Target, a carrier domain-containing protein: MKDKVEGIIFAAVDGLSHVLAQPVDCTAGSETALFGAEGQLDSMSLVSLIVSVEEAVEEAFGVAIVLASEKAMSARRSPFASVASLTEHVVTLIGEHAHA

Starting antibody Fv: VH: QVQLQESGPGLVKPSETLSLTCTVSGSSLTKFILHWVRQPPGKGLEGLGVIIGGGFKAYNSALMSRVTISKDNSKSQVSLKMSSLTAADTAVYYCARFGVSQDHIVWGQGTTVTVSS VL: DIQMTQSPSSLSASLGDRVTISCSASQGINSSLNWYQQKPDGTVKLLIYYANKLHSGVPSRFSGSGSGTDYTLTISSLQPEDIATYYCQQWNLFPQTFGGGTKLEIK

A model of the two together, with the target as the first chain:
């Protein structure tokens, strides 16, 4: 599951290249910075990424998740900071949906 | 094209809660950022917060304890609630929509709110 | 929140003058910055997006420049209809924040 989710996130990040001033540099792999003070995305690109990942997760796993809750966006450790943190966040949300 | 219209009360008493609605026509809310902005008389623009199509919200840190933004995608409406009003909250309140393309930013005409006893 | 510091707060200039307005962010904003014009009647219009891209229908005398933390709006030849207050706004991080404004008047 984790590897499939990470693949979804990388594909969604790659899909942003046409709306960004610069493509996201993914050479850091799972540690690729996404959103935040050191992130490569602006707020509009983050919105596009969120929509793409939510859609792909529903297609792949049959579950509708909400990535950008108030709790998620206000946390000291933002789930949107890196590919790794977003992967963990998505995996957690899929697991919570399975137990609801 | 895309139009935004703010609506709500013109006069509210101190300590009460302000409720404003922004109605968006000509577009869905799903991929856009909707922004609430105010301008007190003779002062600059102050962002209050934003909501995105998936439901995420981000608030001005100075106001976040008193402000709630919500949306209703089926009615194409975004709402602002602000509690514990004081005279300092007297302002023109605007909604603005940011599109996926930054050249599609739309502002509402604004609605004047006066907070007075 | 990213603080946006705009200068000057007010400016008087003559018709035909070249006018510059500065906007400084408390951290890098990746050129994710807009310039707005607010007319005296309160109407707000987008002038420049992505720091340097001219919005459709905006006269070519308006231009934007800058990168990182420092940005500039330029009016190459001031016209009477340019009497307005000008605001910068960053949209790199949430919440989006505005500069304090620059009120532009004609001498």

The starting design sits on a helical stretch of the target that includes S43, M44 and V47, with F35, G36 and D42 to one side and A68, E70 and M73 to the other. Antibody residues are marked VH or VL and numbered sequentially along each chain; unmarked residues are the target's. Every structure and binding outcome here is a computer prediction, not a measurement. Each round alters the best design so far, called the parent.

## Round 1: VH 55 and 56

What happens with G to R at VH position 55 and F to Y at VH position 56? The glycine grazes A68, while the phenylalanine rests against A68 and M73 and forms a backbone hydrogen bond with A68.

Predicted binding is weaker, and the parent stays. No reliable pose emerges, so the contacts cannot show which replacement is responsible.

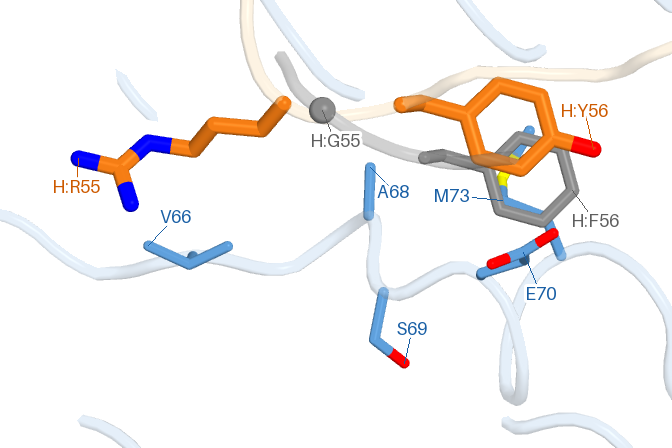
VH G55R and F56Y near A68, E70 and M73, with old side chains gray, new ones orange and target residues blue. The close-ups each come from a single predicted structure, whose polar contacts are dashed; the text counts only contacts that most of the models share.

## Round 2: VH 98

VH F98 lies against M44. How does F to L at this position fare?

The variant is predicted to bind worse and is dropped. Its pose is uncertain, but leucine may be a poor substitute for the broad aromatic face that methionines often favor.

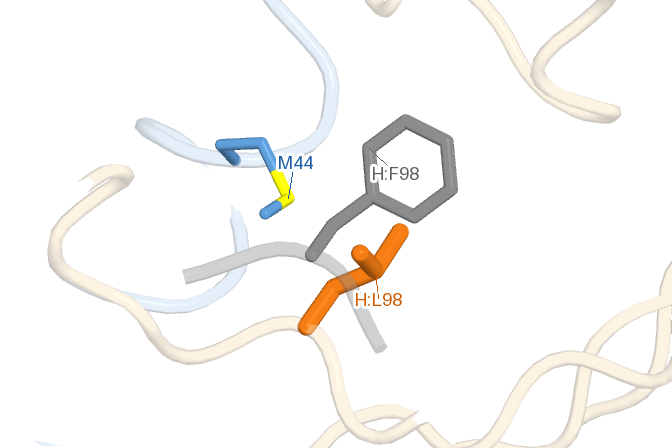
VH F98L beside M44.

## Round 3: VL 93 and 94

VL L93 covers F35 and G36, and VL F94 meets F35 and S43. What follows from L to D at position 93 and F to L at position 94?

Computed binding drops sharply, leaving the parent in place. There is no trustworthy pose, though adding a charge and removing a ring could both disturb the nonpolar contact with F35.

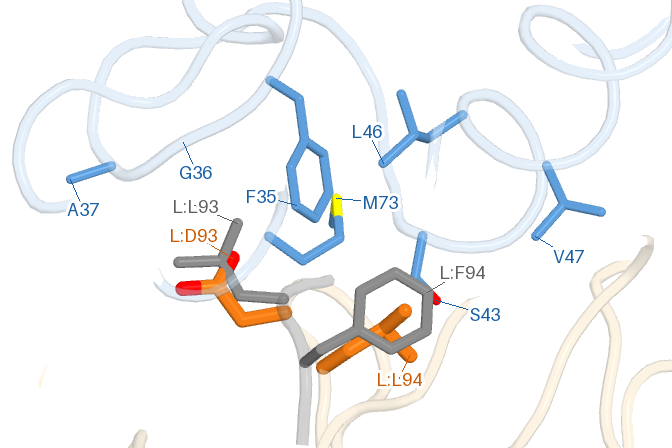
VL L93D and F94L, laid onto the parent's pose, near F35, G36 and S43.

## Round 4: VH 31 and 53

What about K to Y at VH position 31 with G to Y at VH position 53? The lysine only brushes V47 and V51, and the glycine has no lasting contact.

Predicted binding is stronger, and this becomes the parent. Both tyrosines lie against V51, and VH Y53 also reaches V47 and E54, hydrogen bonding to the latter. Tyrosine probably suits this helix because its ring covers valines while its hydroxyl can meet a glutamate. This round cannot divide the credit between the two.

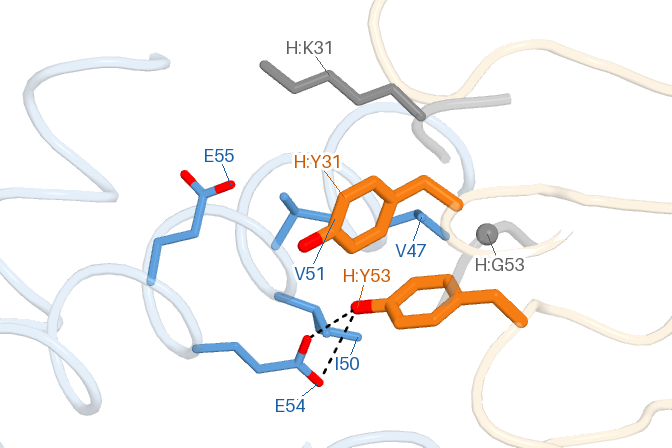
VH K31Y and G53Y along V47, V51, E54 and E55.

## Round 5: VL 92 and 94

VL N92 touches D42 and bonds backbone to backbone with S43; VL F94 contacts F35 and S43. What comes of N to Y at position 92 and F to W at position 94?

Computed binding goes up, and both replacements are kept. VL Y92 retains the old contacts and adds hydrogen bonds to the backbone of G36 and G39. VL W94 extends to L46 and V47 and hydrogen bonds to S43. Either or both may help, as each offers more surface along with a polar group.

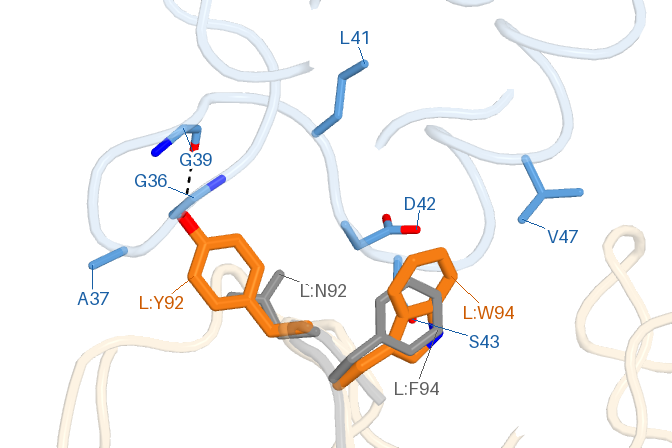
VL N92Y and F94W among G36, G39, D42, S43 and V47.

## Round 6: VL 93

With VL L93 still on F35 and G36, what does L to V at this position do?

The design is predicted to bind worse, so leucine stays. Valine keeps F35 but loses G36, suggesting that length matters here as well as nonpolar character.

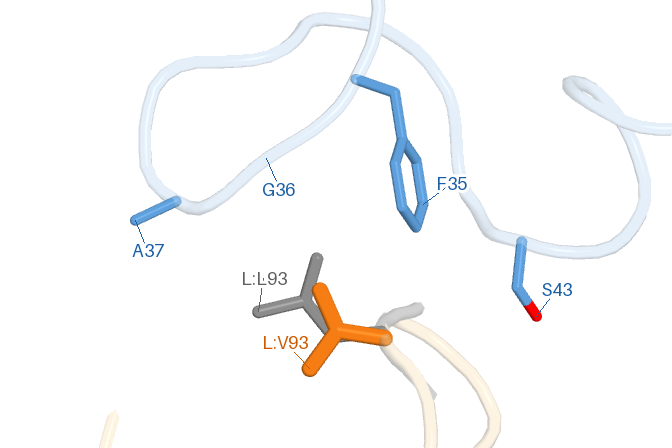
VL L93V next to F35 and G36.

## Round 7: VH 55

How does G to R at VH position 55 behave alone? The glycine now skims A68, S69 and E70.

Predicted binding is much weaker, and the replacement is discarded. With no dependable pose, the cause is open: the loop may need glycine's backbone freedom, or lack room for a long side chain. Arginine could thus account for round 1, although the parent differed then.

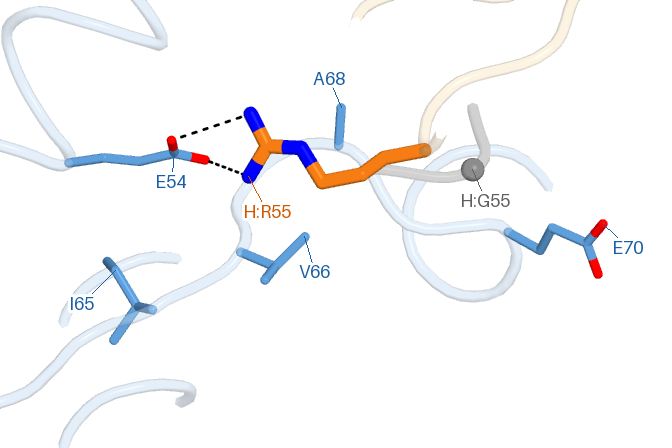
VH G55R near V66, A68 and E70.

## Round 8: VH 56

VH F56 contacts A68, M73 and F80 and has its backbone bond to A68. What is the effect of F to M here?

Computed binding falls steeply, so phenylalanine remains. The variant has no convincing pose; a flexible chain perhaps fills this nonpolar patch less well than a rigid ring.

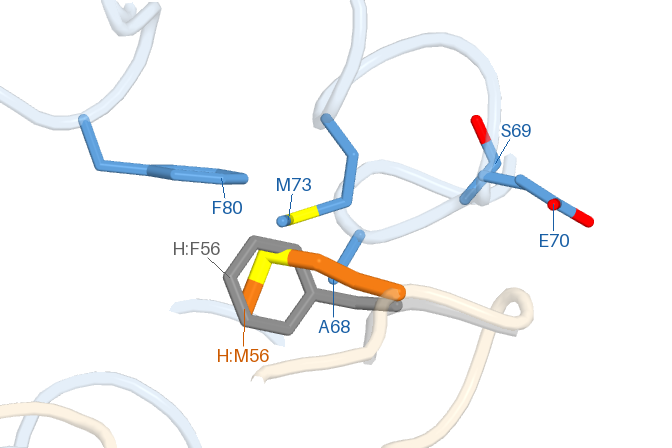
VH F56M, laid onto the parent's pose, near A68, M73 and F80.

## Round 9: VH 53

VH Y53 leans on V51 and E54 and hydrogen bonds to E54. What does Y to N at this position bring?

It is predicted to bind worse, and the parent stands. Asparagine makes no sustained contact, probably being too short to put its amide within reach of E54.

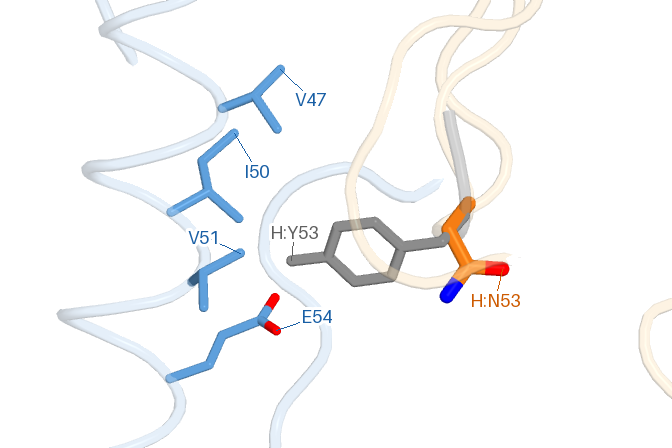
VH Y53N facing V51 and E54.

## Round 10: VH 53 and VL 50

What if Y to R at VH position 53 accompanies Y to W at VL position 50? The first tyrosine holds V51 and E54. The second touches A21 and hydrogen bonds to D42, S45 and the V19 backbone.

Predicted binding is far weaker, and neither is kept. VH R53 forms a salt bridge with E54 but leaves V51. VL W50 merely grazes V19 and D42, and VH Y31 loses a hydrogen bond to E55. One new charge pair apparently cannot repay these combined losses.

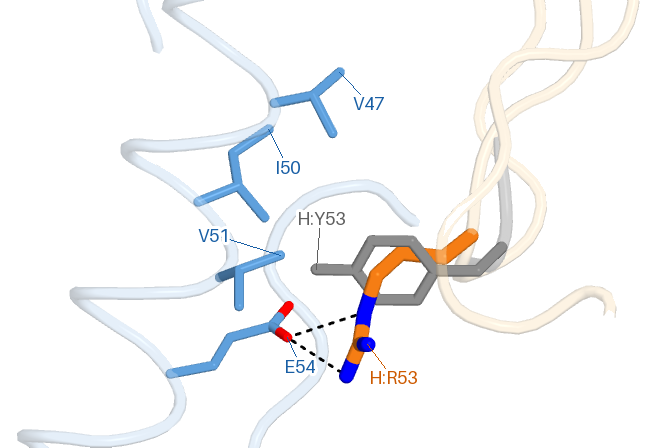
VH Y53R opposite V51 and E54.

## Round 11: VH 53

What results from Y to G at VH position 53, returning the residue on V51 and E54 to its starting identity?

Computed binding goes down a long way, so tyrosine stays. Glycine has no stable contact, and three other links disappear: VH Y31 to E55, VL Y50 to D42 and VL W94 to L46. This isolates the value of VH Y53, which seems to steady the wider interface.

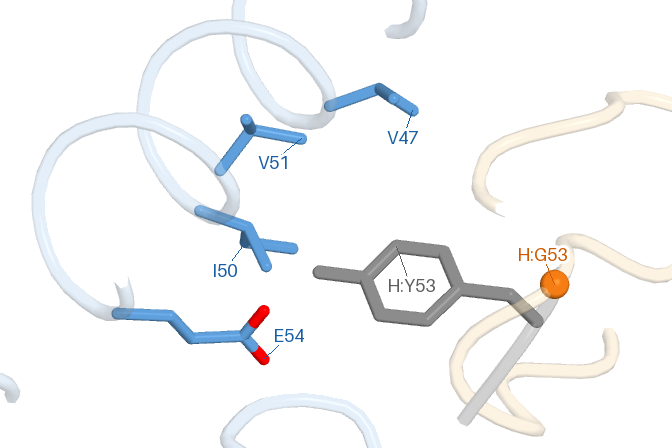
VH Y53G across from V51 and E54.

## Round 12: VL 94

VL W94 spans F35, S43, L46 and V47, with a hydrogen bond to S43. How does W to T here turn out?

The variant is predicted to bind much worse and is set aside. Its placement is unreliable, but threonine presumably cannot cover so wide a surface, even though it can hydrogen bond.

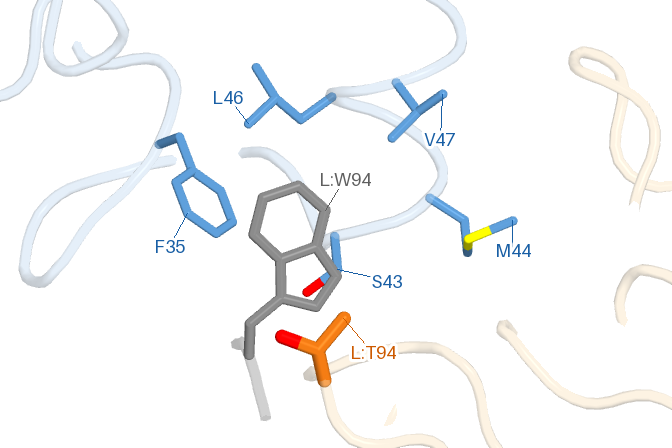
VL W94T near F35, S43, L46 and V47.

## Round 13: VH 52 and VL 50

VH I52 sits against V47 and A68, while VL Y50 engages V19, A21, D42 and S45. What do I to L at VH position 52 and Y to S at VL position 50 produce?

Predicted binding is weaker, and the parent is retained. Leucine hardly reaches V47 and A68, serine has no persistent partner, and VH Y53 stops packing against E54. Altered branching and a hydroxyl held too far back could each contribute.

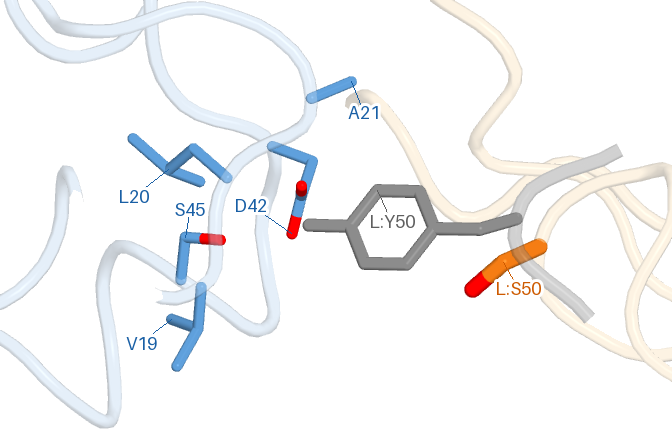
VL Y50S near V19, A21, D42 and S45.

## Round 14: VH 54 and 57

What about G to W at VH position 54 and K to W at VH position 57? The glycine lightly touches V66, A68, S69 and E70, and the lysine forms a salt bridge with E70.

Computed binding drops greatly, and both are rejected. No clear pose is found. Crowding at the glycine site and loss of the charge pair are both plausible causes.

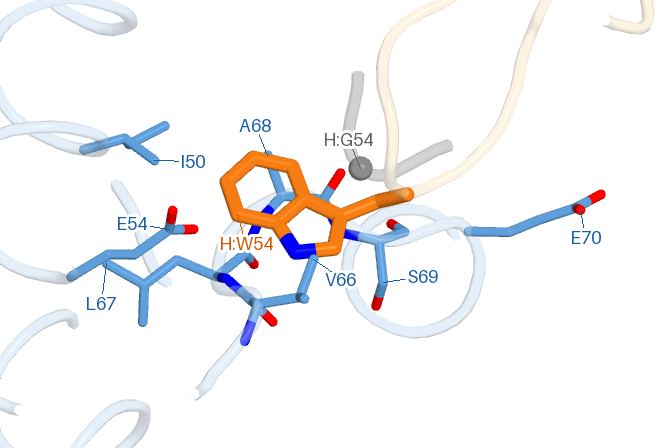
VH G54W, laid onto the parent's pose, near V66, A68, S69 and E70.

## Round 15: VL 91

VL W91 rests on D42 and M44, and its backbone hydrogen bonds to S43. Where does W to H at this position lead?

This design is predicted to bind better and becomes the parent. Histidine preserves the S43 bonds and M44 contact while adding a hydrogen bond to D42, so a smaller, more polar ring likely suits the aspartate. Elsewhere, VH V100 gains contact with V51 and VL Y50 packs against D42, though VL W94 leaves L46.

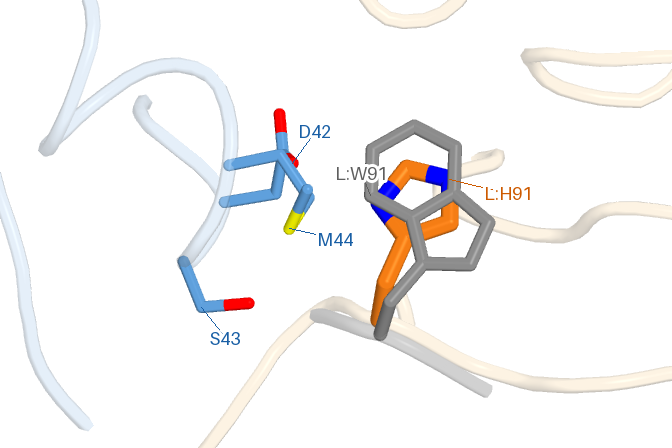
VL W91H beside D42, S43 and M44.

## Round 16: VH 53 and 55

VH Y53 holds V51 and E54, and VH G55 brushes A68 and E70. What happens with Y to D at position 53 and G to E at position 55?

Predicted binding is much weaker, so the parent stays. The pose shifts: VH D53 meets V66 and A68 but lies near the like-charged E54, and VH E55 touches V66 and S69. VH I33 loses M44, and VH V100 trades S48 and V51 for V19, M44 and S45. Charge repulsion and loss of the ring probably contribute, as may replacing the glycine.

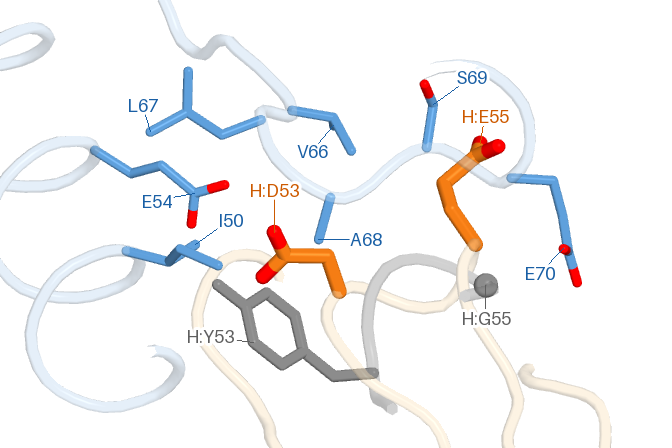
VH Y53D and G55E near E54, V66, A68 and S69.

## Round 17: VH 33 and 98

How do I to V at VH position 33 and F to Y at VH position 98 compare with the parent? Both old residues contact M44, and the isoleucine also meets V47.

Computed binding is about the same, and the pair is not adopted. The new residues keep those contacts. Together with round 2, this suggests that an aromatic ring is what counts at VH 98.

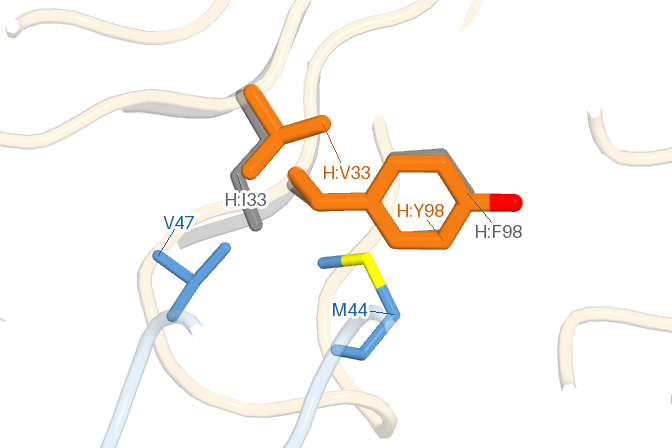
VH I33V and F98Y against M44 and V47.

## Round 18: VH 102 and VL 31

VH Q102 touches M44, and VL S31 grazes A21. What follows from Q to S at VH position 102 and S to N at VL position 31?

Predicted binding is essentially unchanged, and the parent remains. VH S102 loses M44, while VL N31 still only skims A21. VH V100 exchanges S48 and V51 for M44 and S45, and VL K53 gains a hydrogen bond to the V19 backbone. Gains and losses may simply balance.

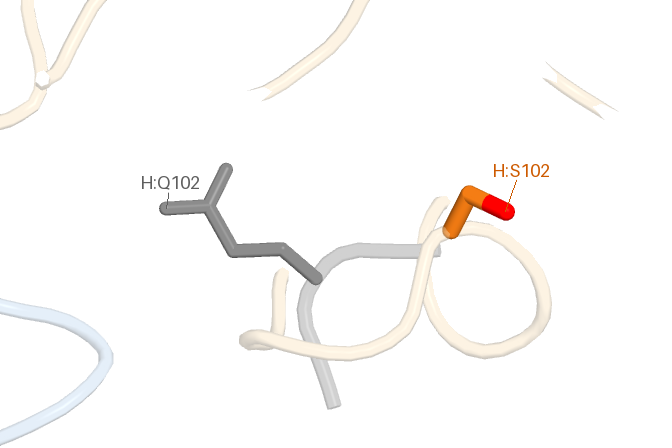
VH Q102S, with the parent laid onto the new pose and no target residue close enough to draw.

## What this target favors

The best design comes from round 15 and carries VH Y31 and Y53 with VL H91, Y92 and W94. It is predicted to bind far better than the start, with a confidently modelled interface.

Final sequence: VH: QVQLQESGPGLVKPSETLSLTCTVSGSSLTYFILHWVRQPPGKGLEGLGVIIYGGFKAYNSALMSRVTISKDNSKSQVSLKMSSLTAADTAVYYCARFGVSQDHIVWGQGTTVTVSS VL: DIQMTQSPSSLSASLGDRVTISCSASQGINSSLNWYQQKPDGTVKLLIYYANKLHSGVPSRFSGSGSGTDYTLTISSLQPEDIATYYCQQHYLWPQTFGGGTKLEIK

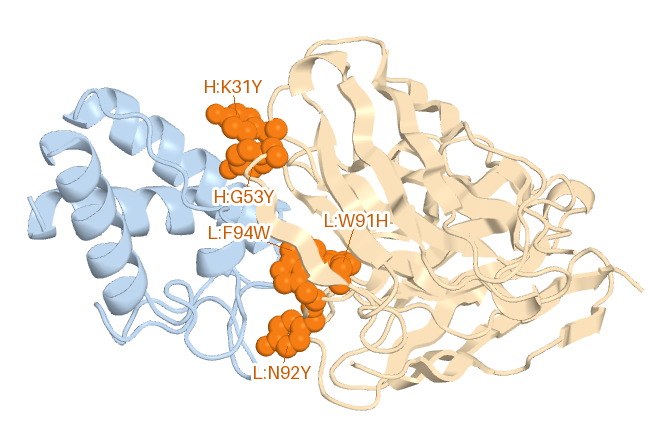
The final complex, with the target pale blue, the binder pale orange and side chains that differ from the start as orange spheres.

Around D42 and S43, the predictions favor rings that can hydrogen bond: histidine at VL 91 and tyrosine at VL 50 and 92, the last two tested only alongside other replacements. Backbone bonds from VL 91 and 92 to S43 persist from start to finish. Near F35, they favor leucine at VL 93 and a large aromatic at VL 94.

Along V51, E54 and E55, they favor tyrosine at VH 53, accompanied by tyrosine at VH 31, pairing nonpolar cover with hydrogen bonds. M44 and V47 suit an aromatic at VH 98 and branched nonpolar residues at VH 33 and 52, while A68 and M73 suit phenylalanine at VH 56.

The predictions argue against trading the rings at VH 53, 56 and 98 or VL 94 for nonaromatic side chains, putting large residues in place of VH G54 or G55, and bringing negative charge toward E54.